The starting design is a 118-residue nanobody directed at ARR6, a two-component response regulator from Arabidopsis thaliana.

Target sequence: MAEVMLPRKMEILNHSSKFGSPDPLHVLAVDDSHVDRKFIERLLRVSSCKVTVVDSATRALQYLGLDVEEKSVGFEDLKVNLIMTDYSMPGMTGYELLKKIKESSAFREVPVVIMSSENILPRIDRCLEEGAEDFLLKPVKLSDVKRLRDSLMKVEDLSFTKSIQKRELETENVYPVHSQLKRAKI

Starting nanobody: QVQLVESGGGLVQPGGSLRLSCAASGFSISFGAMTWVRQAPGKGPEWIAVIVSDIPIERTDSTKGRFTISRDNAKNTLYLQMTSLKPEDTALYYCAKGAGPKSGKAYRGPGTQVTVSS

In silico complex, binder last:
Amino acid sequence: MAEVMLPRKMEILNHSSKFGSPDPLHVLAVDDSHVDRKFIERLLRVSSCKVTVVDSATRALQYLGLDVEEKSVGFEDLKVNLIMTDYSMPGMTGYELLKKIKESSAFREVPVVIMSSENILPRIDRCLEEGAEDFLLKPVKLSDVKRLRDSLMKVEDLSFTKSIQKRELETENVYPVHSQLKRAKI
Amino acid sequence: QVQLVESGGGLVQPGGSLRLSCAASGFSISFGAMTWVRQAPGKGPEWIAVIVSDIPIERTDSTKGRFTISRDNAKNTLYLQMTSLKPEDTALYYCAKGAGPKSGKAYRGPGTQVTVSS
């Protein structure tokens, strides 16, 4: 009975080795700039992530089920493994979005990464104090996304990834050969 | 297994310098934030400085301009260069993965003692 109330994504994150499901990382990307939003979407797709993009913090909250007075719950069966948000957005900033995410029961454990064109130290530090996992100076690079993905998979999903990579290497001519991306033109 | 081990503490006279090291294993320090924290007897933890994306950020006014956080990603090691040491800098210094109480302190080292005394 009570397990029906818990999101299946939380069980997967907590017991991913038990279920062995090969779900791709789902990233919610939040950026009001059309150009930057398209750019980050492409980097994430090239990195084998499932990506959802929204153009404002308000729409991000709506997507998560955190809009208005019910912010403390969120959509508990929605699977989001990473949230990447621009800092400077009209209306609600990435800082304010971060705070609402970390106050929620459904998404407080989801890592949040701040993206910014500006290297303003007090702003960066404030985000980190409120639980931001990392900070990326724009333009975000493919290597940034890959390192972040690998770090997020380190504890439990890394074991799962190794199993997939081993199987792919046995078939040859798969992603490990091209994962160097010696000519990754982004 | 994640592990953090600090070294480089000791007894030093006022005005002196020390460099603390934090060797990390089981994860890469090149991703996310790394922090130096100190705790003096009878006081709460004090977050001295954080480094994220190789950007050092000073957090404590009393150490501002005197302590420099850095990291060597090839050696997977975090550093705190301390100068112009004062008696009030006497504390247990430890490193932590993350940037504050809200980022999880499960990964911290046992610390290294710094004592500043004439």

Nothing here is measured: every structure and every effect on binding is a prediction. Residues are numbered sequentially along each chain, without an antibody numbering scheme.

The binder's CDR2 loop lays Val50, Val52, Ile55 and Ile57 over a hydrophobic patch formed by target Ile124, Leu128 and Phe135, while its Arg59 makes salt bridges to target Asp125 and Glu129. In CDR1, Phe31 rests against target Ser151, and the Gly32 backbone hydrogen-bonds to target Asp134. CDR3 sets Ala99 against target Leu128 and pairs Lys102 with target Glu130. Each variant is built on, and compared with, the best design so far, called the incumbent.

## Variant 1

Problem: What is the binding outcome of Phe27 to Trp with Pro56 to Met?

Solution: A predicted improvement, and both substitutions are carried forward. In CDR1, Trp27 grazes target Lys154, where Phe27 has no regular partner. In CDR2, Met56 gives up proline's faint contact with target Leu121. The binder moves, and its Ser53 loses a hydrogen bond to the backbone of target Phe135. These contacts do not explain the gain.

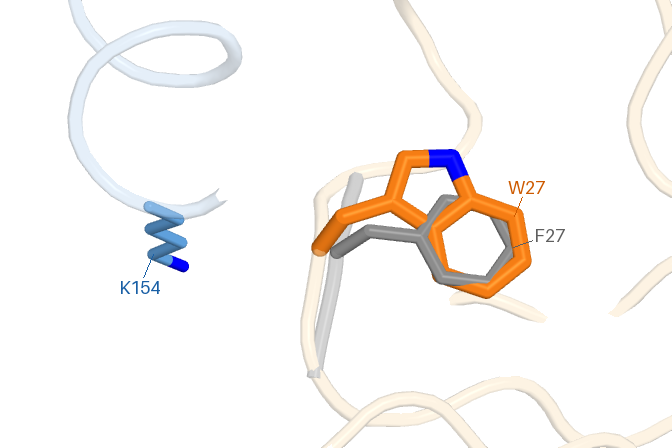
Phe27 to Trp beside target Lys154, with the old side chain gray, the new one orange and the target residue blue. Throughout, dashed lines are the polar contacts of just the one model drawn; some don't hold up in repeat predictions, and the text doesn't count them.

## Variant 2

Problem: How would you summarise the consequence of Trp27 to Phe, Gly100 to Arg and Pro101 to Arg?

Solution: Enhanced predicted binding, making this the incumbent. The old glycine and proline in CDR3 only skim the target. Arg100 now lies along target Glu129, Glu130 and Gly131 and hydrogen-bonds to the Glu129 backbone, while binder Arg101 forms a salt bridge with that same glutamate. Long, positive side chains plausibly suit this acidic helix end. Restoring Phe27 removes the faint touch on target Lys154.

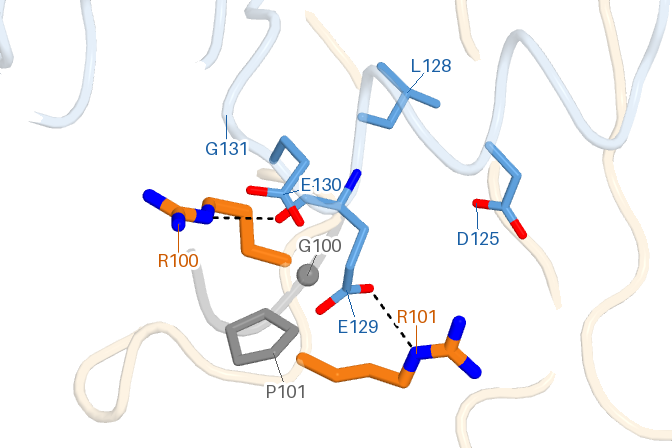
Gly100 to Arg and Pro101 to Arg, with target Asp125, Glu129, Glu130 and Gly131.

## Variant 3

Problem: Is a variant with Ala33 to Gly, Glu58 to Gln, Arg100 to Gly and Ala106 to Glu worse at binding than the incumbent?

Solution: Yes, it is predicted to be worse. Gly100 has no side chain to follow target Glu129 through Gly131, the likeliest cause, although binder Lys97 also loses a salt bridge to target Glu133. Gly33 keeps its backbone bond to that glutamate, position 58 stays out of contact, and Glu106 only brushes target Tyr175.

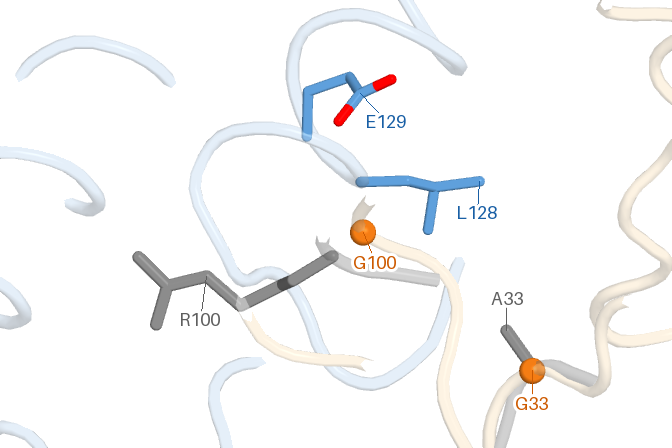
Arg100 to Gly and Ala33 to Gly, with target Leu128 and Glu129.

## Variant 4

Problem: Do Ser30 to Trp, Ile55 to Tyr, Ala99 to Lys and Arg101 to Tyr disrupt association with the target?

Solution: Yes, modelled association is severely disrupted. No reliable placement emerges, so we can reason only from the old contacts. Tyr101 cannot keep the salt bridge to target Glu129, and Lys99 brings length and charge where alanine fits against target Leu128. The substitutions at 30 and 55 also enlarge contacting residues, so any of the four could contribute.

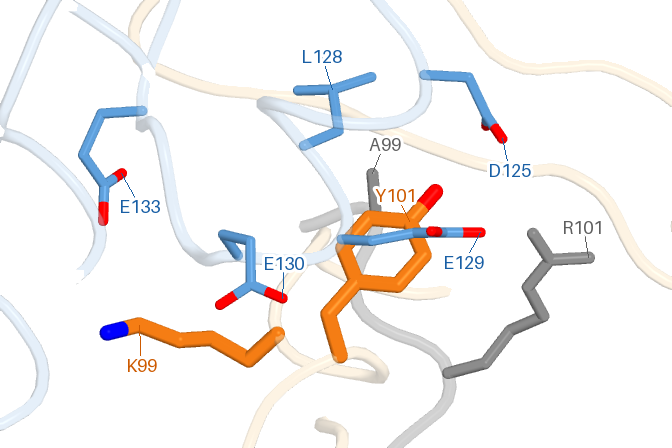
Arg101 to Tyr and Ala99 to Lys, with target Asp125, Leu128, Glu129, Glu130 and Glu133.

## Variant 5

Problem: Are Ser28 to His, Ser30 to Trp, Ser53 to Lys and Lys97 to Tyr likely to strengthen binding?

Solution: No, they are predicted to weaken it greatly, leaving the binder's position uncertain. In the incumbent, Ser30 sits against target Arg147, the other two serines lightly touch the target, and Lys97 pairs with target Glu133. Replacing three small residues with large ones may crowd the interface.

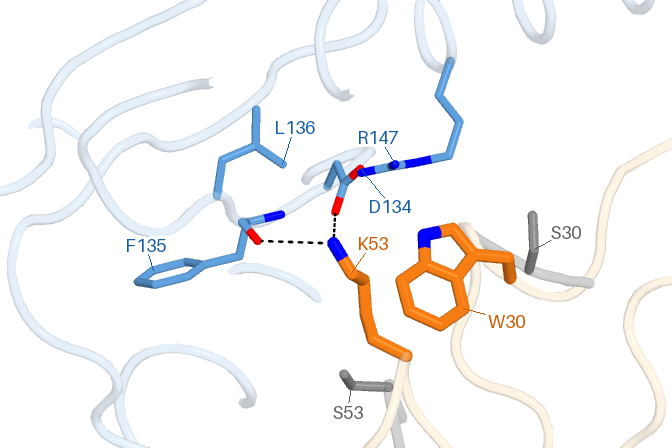
Ser53 to Lys and Ser30 to Trp, with target Asp134, Phe135, Leu136 and Arg147.

## Variant 6

Problem: Could Ser30 to Gln, Gly32 to Asn, Val50 to Trp and Val52 to Arg cost the binder some grip?

Solution: Yes, the computed grip loosens sharply, with no trustworthy arrangement of the complex. Both valines normally cover target Leu128, where a bulky ring or a buried charge probably fits poorly. Asn32 might also disturb the backbone bond to target Asp134.

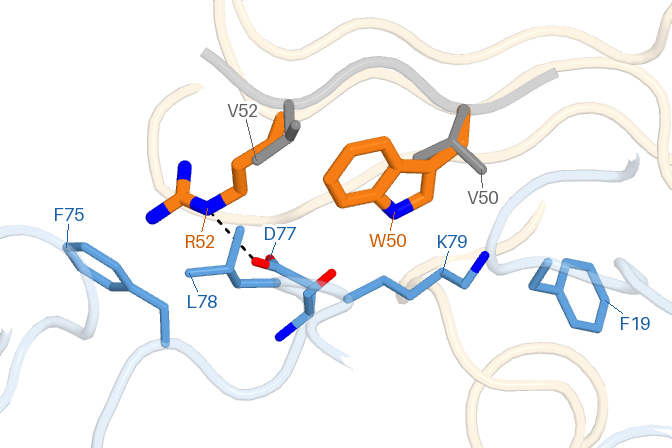
Val52 to Arg and Val50 to Trp, with target Phe19, Phe75, Asp77, Leu78 and Lys79.

## Variant 7

Problem: What happens to binding with Met56 to Pro and Ala106 to Lys?

Solution: No meaningful shift is predicted, so the incumbent stays. Either residue at 56 grazes target Leu121, and Lys106 just reaches target Lys166, where alanine has no partner. As the binder resettles, its Gly104 gains a backbone bond to target Arg167 while two interactions with target Glu133 disappear, perhaps an even trade.

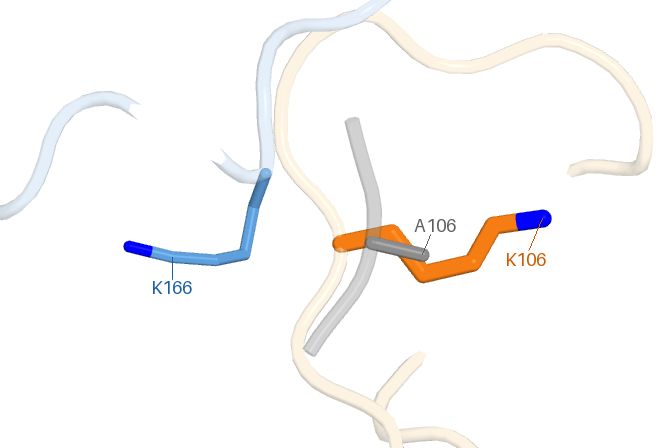
Ala106 to Lys, with target Lys166.

## Variant 8

Problem: How would you sum up the effect of Asp54 to Glu, Met56 to Pro, Ser103 to Thr and Lys105 to Leu?

Solution: Slightly enhanced predicted binding, and all four enter the incumbent. Positions 54, 103 and 105 make no lasting contact before or after, and 56 still just brushes target Leu121. The binder adjusts its seat, but no direct contact accounts for the small gain.

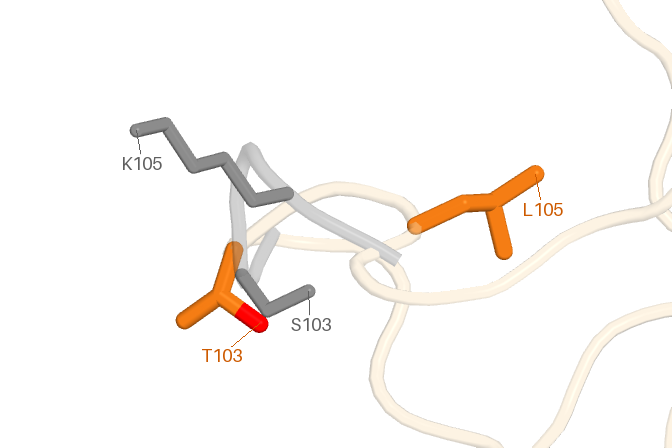
Lys105 to Leu and Ser103 to Thr, with no target residue near enough to draw.

## Variant 9

Problem: Does a variant with Ser30 to Thr, Lys97 to Tyr and Tyr107 to Arg bind worse than the incumbent?

Solution: No, the predictions are comparable, and the incumbent stays. Thr30 preserves serine's contacts with target Arg147. Tyr97 exchanges the salt bridge to target Glu133 for a hydrogen bond, and both it and Arg107 newly reach target Thr161. Added contacts therefore need not improve a design, and the charge at 97 appears replaceable in this setting.

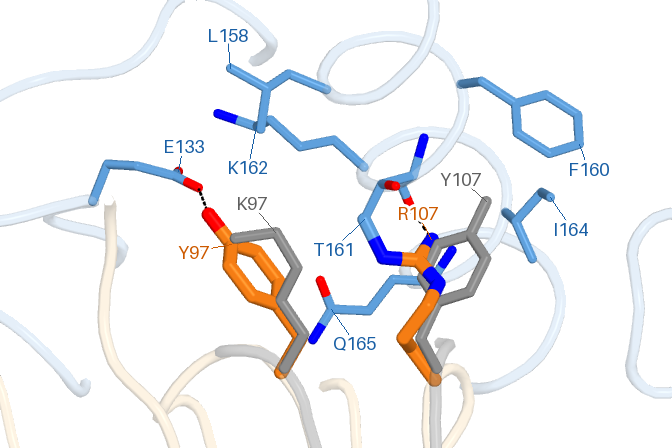
Tyr107 to Arg and Lys97 to Tyr, with target residues including Glu133, Thr161 and Gln165.

## Variant 10

Problem: Do Arg59 to His, Arg100 to Asn and Lys102 to Asn disrupt association?

Solution: Yes, predicted association suffers heavily. His59 offers a hydrogen bond to target Asp125 in place of salt bridges to Asp125 and Glu129. Asn102 likewise trades its salt bridge with target Glu130 for a hydrogen bond, and Asn100 retains only target Gly131. Together, these changes suggest that shorter polar groups cannot stand in for positive charge on this acidic surface.

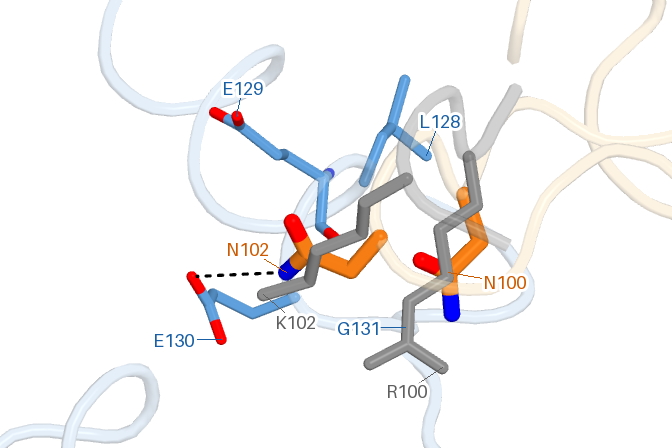
Arg100 to Asn and Lys102 to Asn, with target Leu128 through Gly131.

## Variant 11

Problem: Are Gly26 to Trp, Ser30 to Tyr and Lys102 to Asn likely to strengthen binding?

Solution: No, they are expected to weaken it. Position 26 stays out of contact, and Tyr30 keeps hold of target Arg147. Asn102, however, loses lysine's bonds to target Glu129 and Glu130, and binder Arg100 and Arg101 lose hydrogen bonds to target Glu129. That makes position 102 the leading suspect, though it is not tested alone.

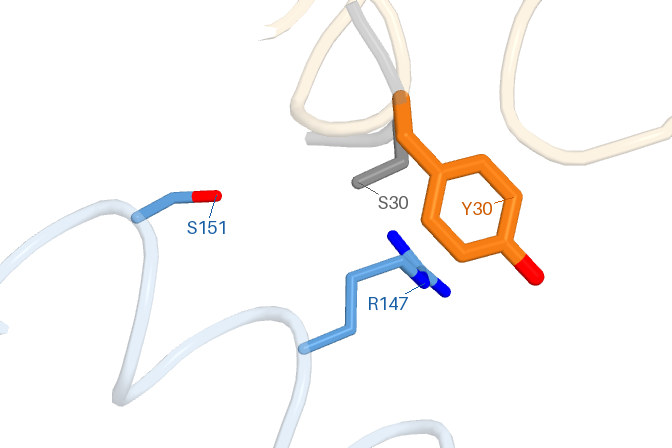
Ser30 to Tyr, with target Arg147 and Ser151.

## Variant 12

Problem: Could Ala33 to Gly, Pro56 to Thr and Arg100 to Gly cost the binder some of its hold?

Solution: Yes, the modelled grip loosens. Gly33 gains a backbone bond to target Glu133, and Thr56 grazes target Leu121 as proline does. But Gly100 surrenders arginine's hydrogen bonds to the backbone of target Glu129 and Glu130, and the CDR2 valines lose some packing. Removing Arg100 again looks costly, although Gly33 accompanies it here as in variant 3.

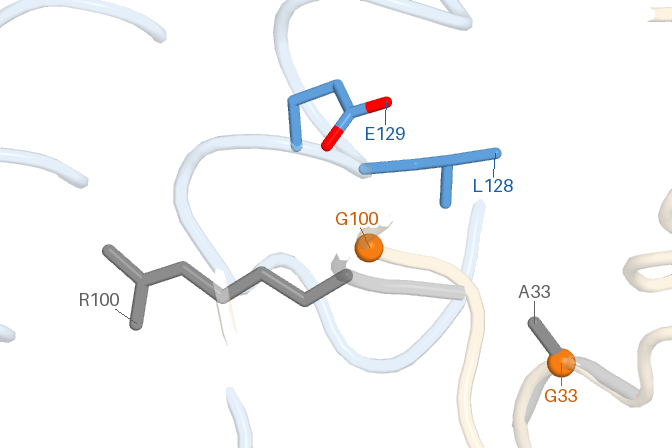
Arg100 to Gly and Ala33 to Gly, shown with target Leu128 and Glu129.

## Variant 13

Problem: What is the binding outcome of Arg100 to Gly with Arg101 to Pro?

Solution: A large predicted reduction. Both positions disengage, losing Arg100's hold on the helix end and Arg101's salt bridges to target Asp125 and Glu129. The binder also moves, parting its Ser30 from target Arg147. With nothing else substituted, this isolates the value of the arginine pair and supports crediting it for the gain in variant 2.

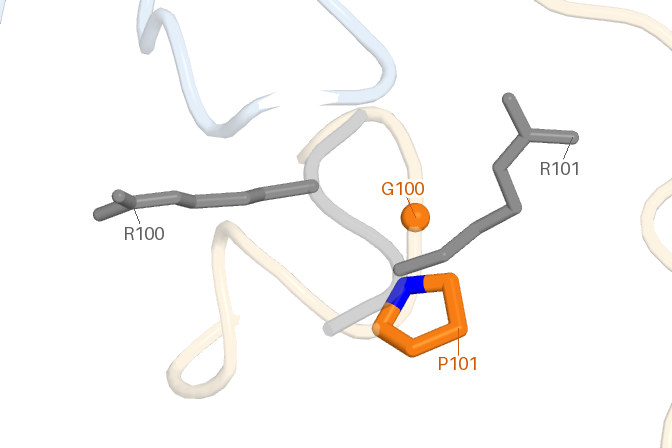
Arg100 to Gly and Arg101 to Pro, with no target residue close enough to show.

## Variant 14

Problem: In brief, what follows from Phe31 to Trp, Arg100 to Gly, Arg101 to Pro and Lys102 to Arg?

Solution: Greatly reduced predicted binding. Trp31 keeps phenylalanine's partners, including target Leu148 and Leu152, and adds target Pro111. Arg102 preserves the salt bridge to target Glu130. Yet positions 100 and 101 again leave the acidic helix, and the two conservative substitutions evidently do not make up for it.

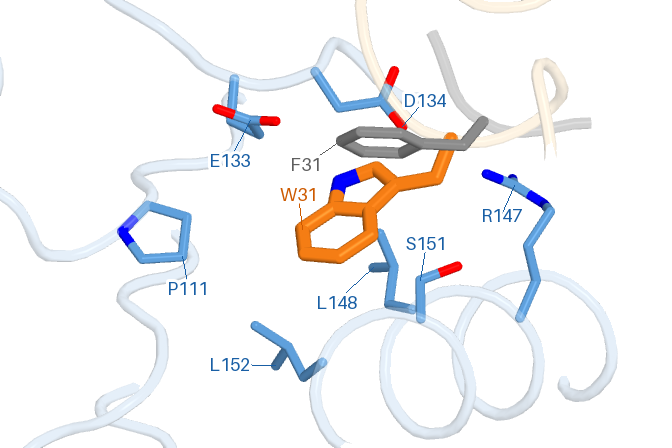
Phe31 to Trp, with target residues including Pro111, Glu133, Asp134, Leu148 and Leu152.

## Variant 15

Problem: Is binding worse than the incumbent's with Ser30 to Tyr, Phe31 to Tyr, Val50 to Trp and Pro56 to Trp?

Solution: Yes, it is predicted to be far worse, and the binder cannot be placed dependably. Tyr31 adds a hydroxyl where phenylalanine meets target Leu148 and Leu152, and Trp50 may overfill valine's place on target Leu128. Variant 6 also contains Trp50, but neither case separates it from its companions.

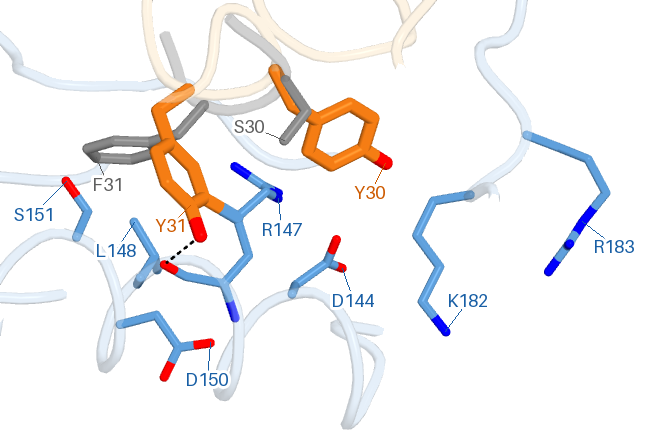
Phe31 to Tyr and Ser30 to Tyr, with target residues including Arg147, Leu148 and Ser151.

## Variant 16

Problem: Do Ile55 to Gln and Arg101 to His disrupt the binder's association with ARR6?

Solution: Yes, computed association is strongly disrupted. Gln55 abandons isoleucine's contact with target Phe135 and hydrogen-bonds to target Asn119. His101 still leans on target Glu129 but makes no salt bridge, and binder Val50 and Val52 slip off target Leu128. Hydrophobic packing and charge pairing erode together, so we cannot apportion the loss.

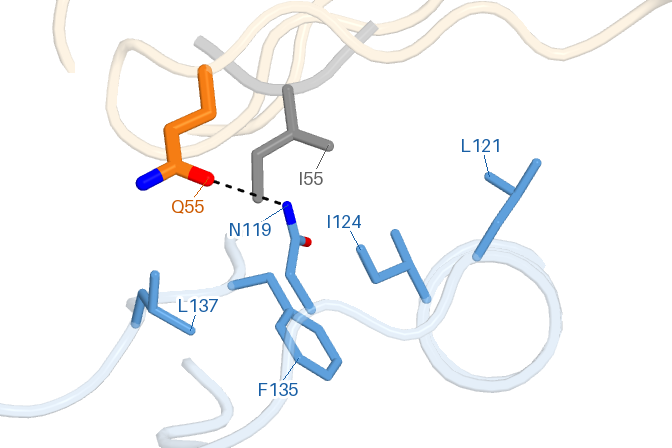
Ile55 to Gln, with target Asn119, Leu121, Ile124, Phe135 and Leu137.

## What the predictions favor

The best design overall is variant 8, predicted to bind far better than the start. Its net substitutions are Asp54 to Glu, Gly100 to Arg, Pro101 to Arg, Ser103 to Thr and Lys105 to Leu.

Final nanobody: QVQLVESGGGLVQPGGSLRLSCAASGFSISFGAMTWVRQAPGKGPEWIAVIVSEIPIERTDSTKGRFTISRDNAKNTLYLQMTSLKPEDTALYYCAKGARRKTGLAYRGPGTQVTVSS

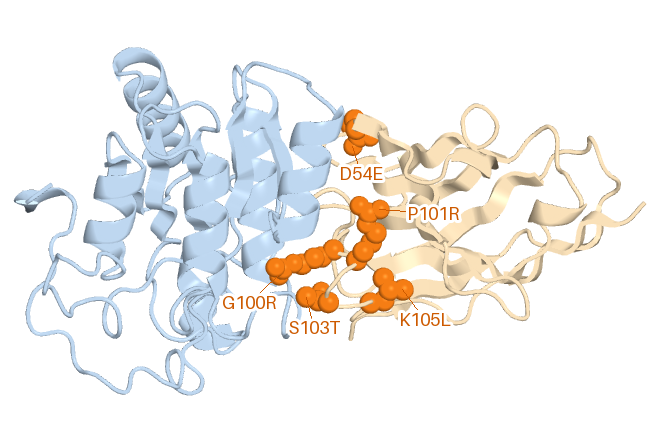
The whole final complex, with the target pale blue, the binder pale orange and side chains that differ from the start as orange spheres.

Most clearly, the predictions favor long, positive side chains facing target Asp125, Glu129 and Glu130. The binder's Arg100 and Arg101, as a pair, have the firmest support, with Arg59 and Lys102 alongside. Next to these charges, the models favor compact hydrophobic residues at binder positions 50, 52, 55, 57 and 99, covering target Ile124, Leu128 and Phe135. In CDR1, the favored design sets Phe31 against target Leu148 and Leu152, while binder positions 30 and 32 bond through their backbones.

The predictions argue against shortening or neutralising the positive cluster. More tentatively, since the substitutions come in groups, they also argue against bringing bulky, charged or polar side chains onto the hydrophobic patch.